The target is a DUF4031 domain-containing protein from Burkholderia.

Target sequence: MTVYVDDMYLRTIGELKTRSGRVYKMSHLIADTSEELLAMVREIGTNPKWIQHAGTRDEHYDIAISKRATAIAAGTVAITFEQCGPMNKRRKVTGSLGSPADAVEWLEQFVANRRAAREAAKPVVGETS

Starting minibinder sequence: NEYPDFDFDEYPNFNIALFWFLDQINDFMRLFLKLRDKVLKGDEDDKQFGLSPYEQIEALADRVERFLEENEEFAEPFYEFLEDIERFLEEHQ

All structures and binding outcomes described here were computed predictions, not measurements.

## Trial 1: D27Y

With D27Y in its first helix, the binder was predicted to bind more weakly than the starting design, which remained the parent. Aspartate had hydrogen-bonded to target H53, whereas tyrosine lay against target Q52 and H60 and hydrogen-bonded to D62. The short acidic side chain may have suited this polar patch better than a bulky ring.

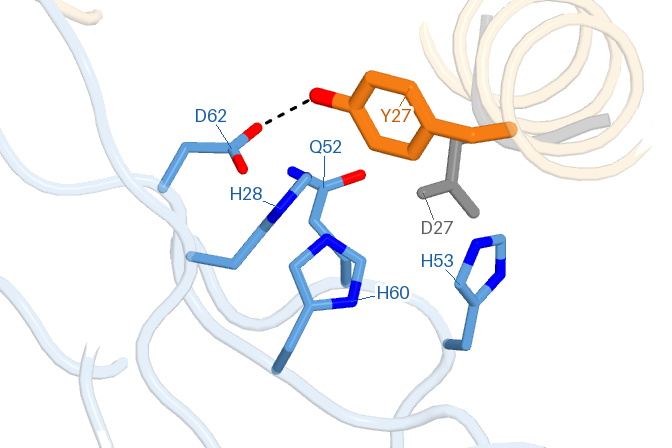
D27Y with target H28, Q52, H53, H60 and D62, showing the old side chain in gray, the new one in orange and target residues in blue. Only one of the repeated predictions is pictured each time, with dashes for its possible hydrogen bonds; the text follows the consensus of the predictions, so the two can differ.

## Trial 2: N15W

The substitution N15W, in the loop before helix 1, gave a design predicted to bind far more weakly. Asparagine had no stable partner on the target. Tryptophan reached target V111, but binder F19 lost its packing against target G85 and P86, suggesting that making room for the indole disturbed a more valuable contact.

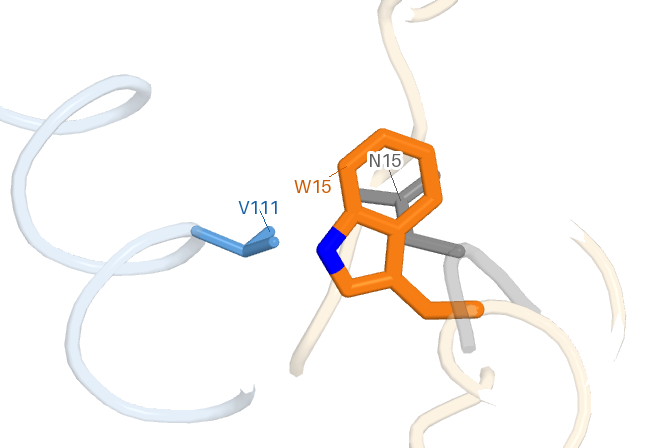
N15W beside target V111.

## Trial 3: R30H

R30H, in helix 1, was predicted to make the binder bind more tightly, and this variant became the parent. Arginine had rested against target H53 and formed a salt bridge with D58. Histidine kept only the H53 contact, and binder F8 also left target V111. These losses do not explain the gain, though a shorter side chain may have fitted more easily.

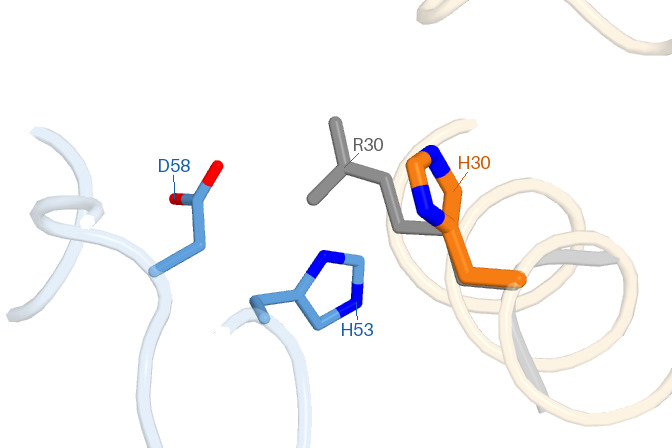
R30H with target H53 and D58.

## Trial 4: F19H

The helix 1 variant F19H was predicted to bind more weakly than the new parent. Phenylalanine had covered target G85, P86, K89 and L107, while histidine reached only K89 and L107. A smaller, more polar ring probably matched this largely nonpolar surface less well, and a new salt bridge from binder D9 to target R118 did not compensate.

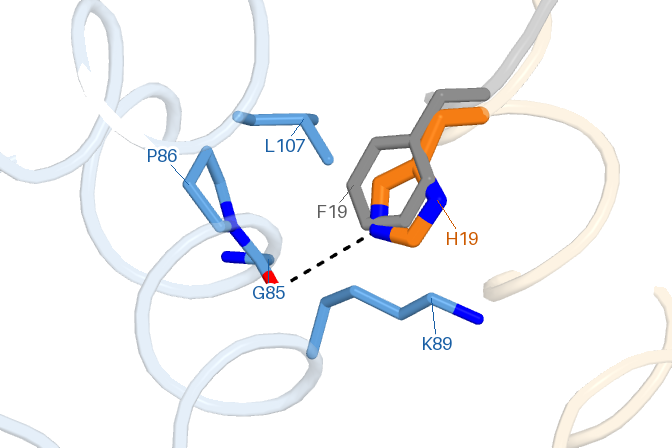
F19H among target G85, P86, K89 and L107.

## Trial 5: F67I

After F67I in helix 2, predicted binding was about the same, and the parent was kept. Isoleucine leaned on target I13 as phenylalanine had, so this hydrophobic contact apparently needed no ring. Elsewhere, binder F14 met target R115, while binder L35 and Q56 lost touch with target W50.

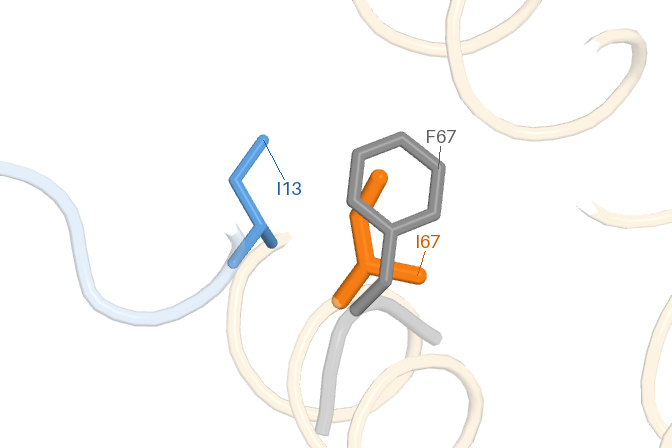
F67I next to target I13.

## Trial 6: D46P

D46P, in the loop between helices 1 and 2, left predicted binding essentially unchanged and was not retained. Aspartate's salt bridge to target K49 disappeared, and proline only grazed target W50. Binder L35, K38 and Q56 came away from W50, but binder Q48 hydrogen-bonded to the backbone of target D62 and binder F49 met target A64, perhaps balancing the losses.

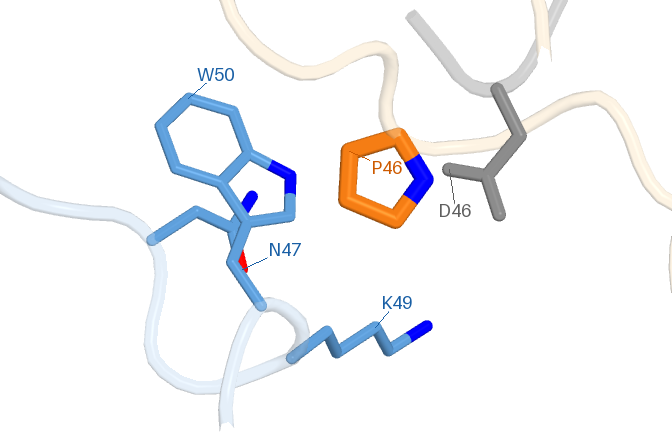
D46P with target N47, K49 and W50.

## Trial 7: R63Y

The design carrying R63Y in helix 2 was predicted to bind much more weakly. Tyrosine preserved arginine's hydrogen bond to the backbone of target I13 and added packing against I13, E15 and L16, while binder D62 gained a salt bridge to target R19. These contacts leave the drop unexplained, and the parent kept its arginine.

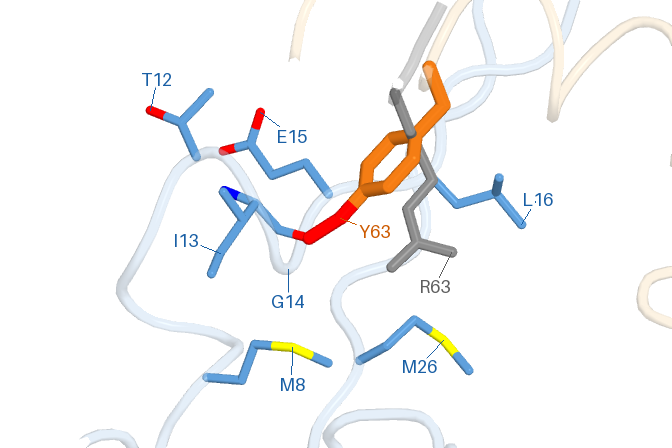
R63Y with nearby target residues, including I13, E15 and L16.

## Trial 8: K38A

Trimming a helix 1 side chain with K38A made little difference to predicted binding, so the parent stood. Lysine had lain against target W50, whereas alanine made no lasting contact. That packing may have been dispensable, or offset by a new contact between binder I16 and target E108.

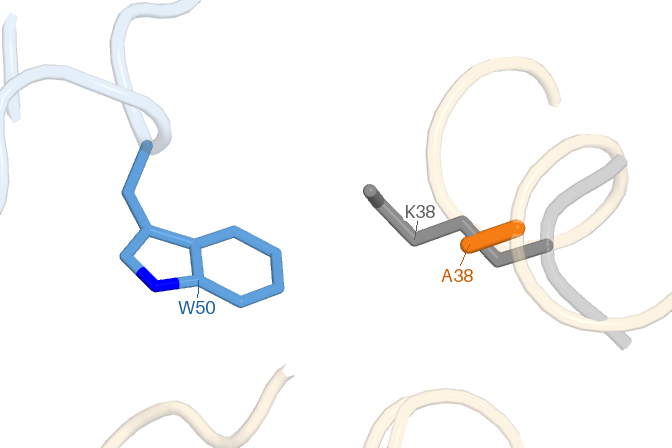
K38A beside target W50.

## Trial 9: N13W

N13W, in the loop before helix 1, was predicted to bind about as tightly as the parent and was set aside. Both asparagine and tryptophan merely brushed target R115, so the large ring apparently found little surface to bury.

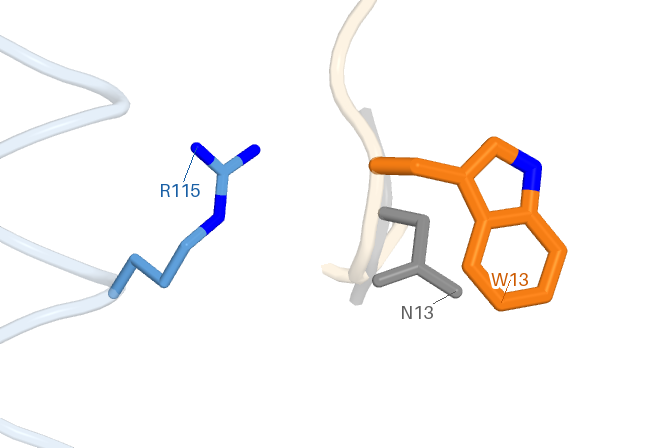
N13W near target R115.

## Trial 10: F19E

With F19E placing a charge in helix 1, the design was predicted to bind more weakly. Glutamate kept contact with target K89 and formed a salt bridge to it, but gave up G85, P86 and L107. Among other shifts, binder F49 lost a backbone hydrogen bond to target Y24. Together with F19H, this suggested that broad hydrophobic coverage mattered more at position 19 than polar pairing.

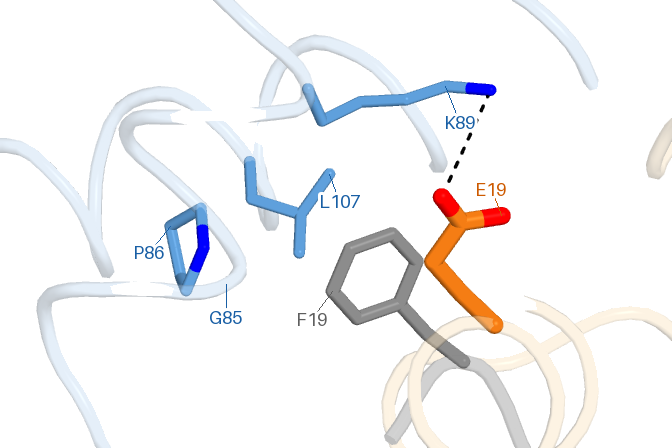
F19E among target G85, P86, K89 and L107.

## Trial 11: D46L

Predicted binding held steady with the loop substitution D46L, which was not carried forward. Leucine exchanged the salt bridge to target K49 for packing against target W50. Since proline had also been tolerated here, the salt bridge appeared nonessential.

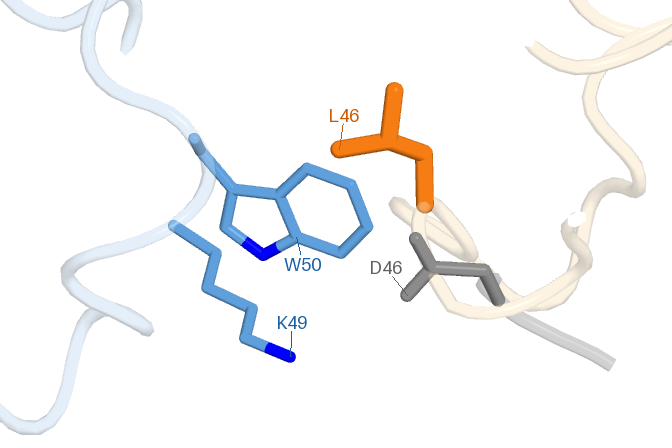
D46L with target K49 and W50.

## Trial 12: K34Y

K34Y in helix 1 roughly matched the parent in predicted binding and did not replace it. Lysine had hydrogen-bonded to the backbones of target K49 and I51 while resting on W50. Tyrosine kept the K49 bond and the W50 packing, which seemed sufficient without the bond to I51.

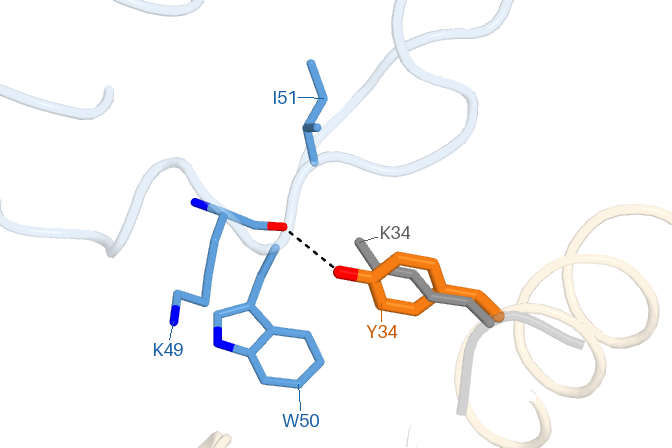
K34Y with target K49, W50 and I51.

## Trial 13: N13Y

The loop variant N13Y was predicted to bind much as the parent did, and asparagine stayed. Like asparagine and tryptophan, tyrosine only skimmed target R115, reinforcing the impression that aromatic bulk had little to offer at this position.

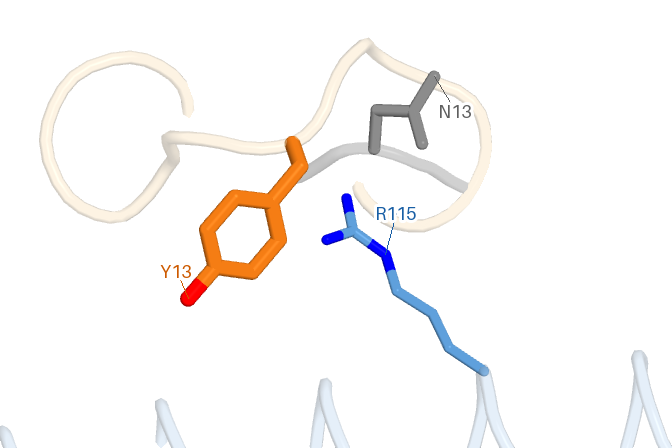
N13Y near target R115, with the old binder overlaid on the new pose.

## Trial 14: R66L

No clear change in predicted binding followed R66L in helix 2, so it was left out. Arginine had hydrogen-bonded to the backbones of target T12 and E15 and touched T12, but also sat near the positive charge of target K17. Leucine made no persistent contact. Relief from repulsion, along with a new salt bridge between binder D9 and target R118, may have offset the lost bonds.

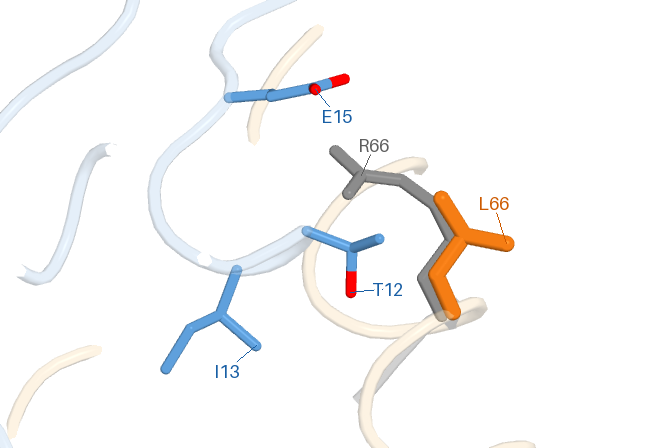
R66L with target T12, I13 and E15.

## Trial 15: H30S

H30S in helix 1 was predicted to bind about equally well, and the parent retained histidine. Serine scarcely reached target H53, against which histidine had packed, while binder F8 regained target V111. The earlier benefit at position 30 therefore may have come more from removing arginine than from adding a ring.

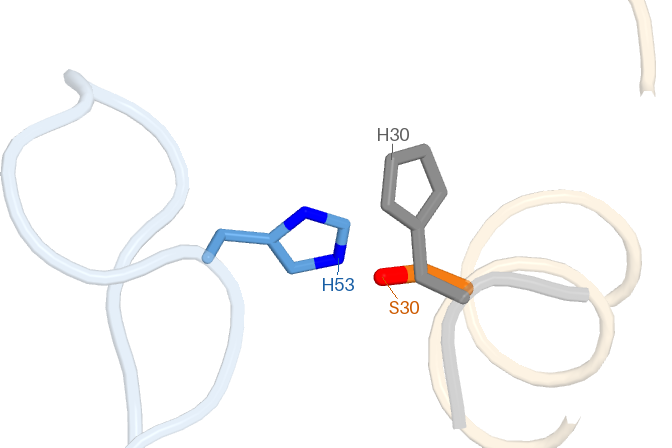
H30S beside target H53.

## Trial 16: D9E

With D9E in the loop before helix 1, the design was predicted to bind more tightly, and the substitution joined R30H in the parent. Aspartate had packed and formed a salt bridge with target R114. Glutamate kept both interactions and added a salt bridge to target K89, packing against F110 and a backbone hydrogen bond to R118. Its extra methylene probably let the carboxylate reach both positive partners.

Nearby, binder F8, Y11 and F14 gained contacts with target V111, R118 and R114, respectively, although binder F19 slipped off target P86.

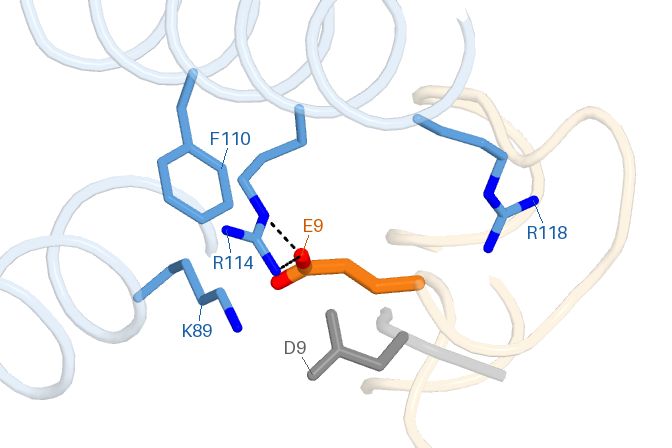
D9E with target K89, F110, R114 and R118.

## Trial 17: I16L

I16L in helix 1 had no appreciable effect on predicted binding and was not adopted. Isoleucine had touched target L107, E108 and V111, while the differently branched leucine touched only L107. Keeping a hydrophobic group against L107 may have been enough.

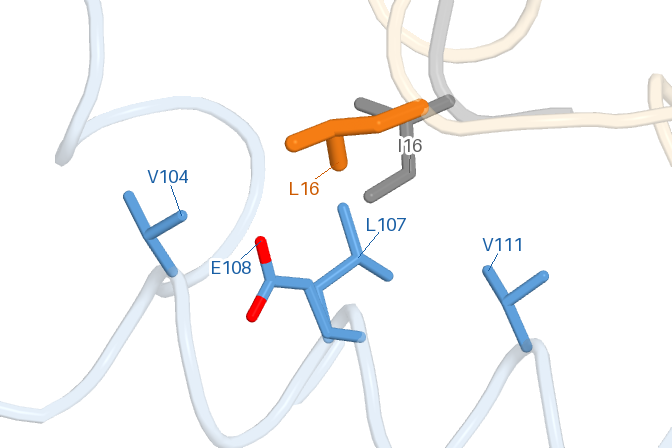
I16L with target V104, L107, E108 and V111.

## Trial 18: W20Y

The helix 1 variant W20Y was predicted to bind more tightly and became the parent. Tryptophan had lain against target F81 and E82. Tyrosine packed against E82 and P86 and hydrogen-bonded to the E82 backbone, though binder F49 lost its packing with target Y24. A smaller ring tipped with a hydroxyl plausibly combined packing and hydrogen bonding better at this spot.

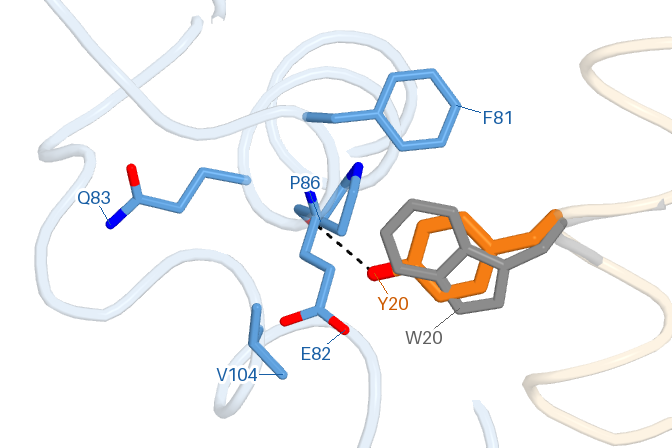
W20Y with nearby target residues, including F81, E82 and P86.

## Trial 19: E10S

Predicted binding stayed level with E10S, in the loop before helix 1, and the parent was unchanged. Glutamate and serine each made only glancing contact with target R118, so this charge apparently contributed little.

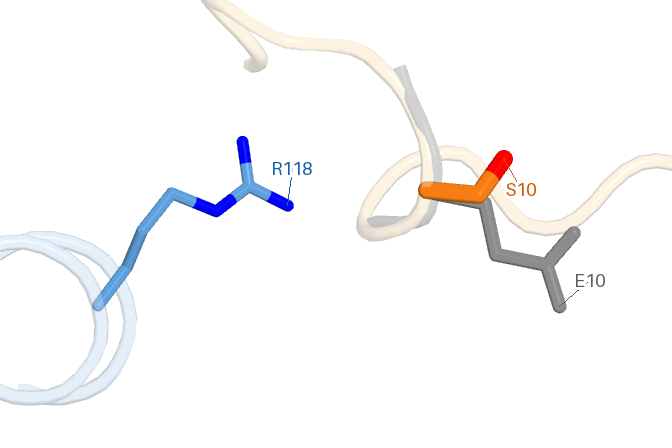
E10S near target R118.

## The resulting design

The best design combined D9E, W20Y and R30H and was predicted to bind far more tightly than the starting design, with a confidently modelled interface.

Final sequence: NEYPDFDFEEYPNFNIALFYFLDQINDFMHLFLKLRDKVLKGDEDDKQFGLSPYEQIEALADRVERFLEENEEFAEPFYEFLEDIERFLEEHQ

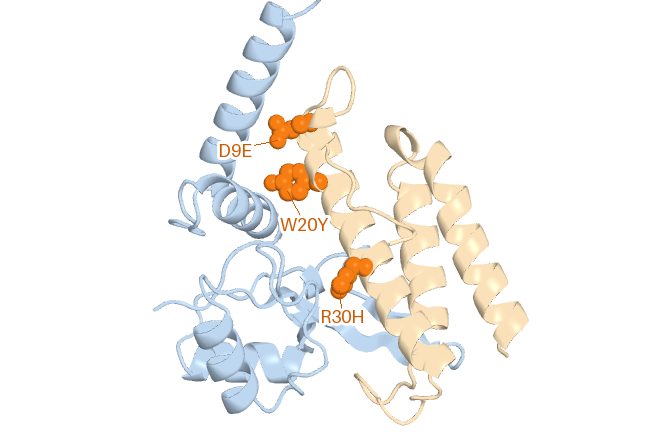
The final complex, with the target in pale blue, the binder in pale orange and side chains that differ from the start as orange spheres.

## What the predictions favored

Against the target's helices, the predictions favored an acidic side chain at binder position 9 long enough to reach target K89 and R114. They also favored a hydrophobic ring at 19 covering target G85, P86, K89 and L107, and tyrosine at 20 bonding to the target E82 backbone. Binder F8, F14 and I16 added packing around target V111.

Elsewhere, they preferred aspartate to tyrosine at binder position 27 and a compact residue such as histidine or serine at 30, both facing target H53. At 63, beside the backbone of target I13, they strongly preferred arginine to tyrosine. Binder positions 10, 13, 16, 34, 38, 46, 66 and 67 tolerated the substitutions tried without benefiting.

The predictions argued against polar or charged replacements for binder F19, arginine at 30, and bulky aromatics at 15, 27 or 63, even where those rings made new contacts.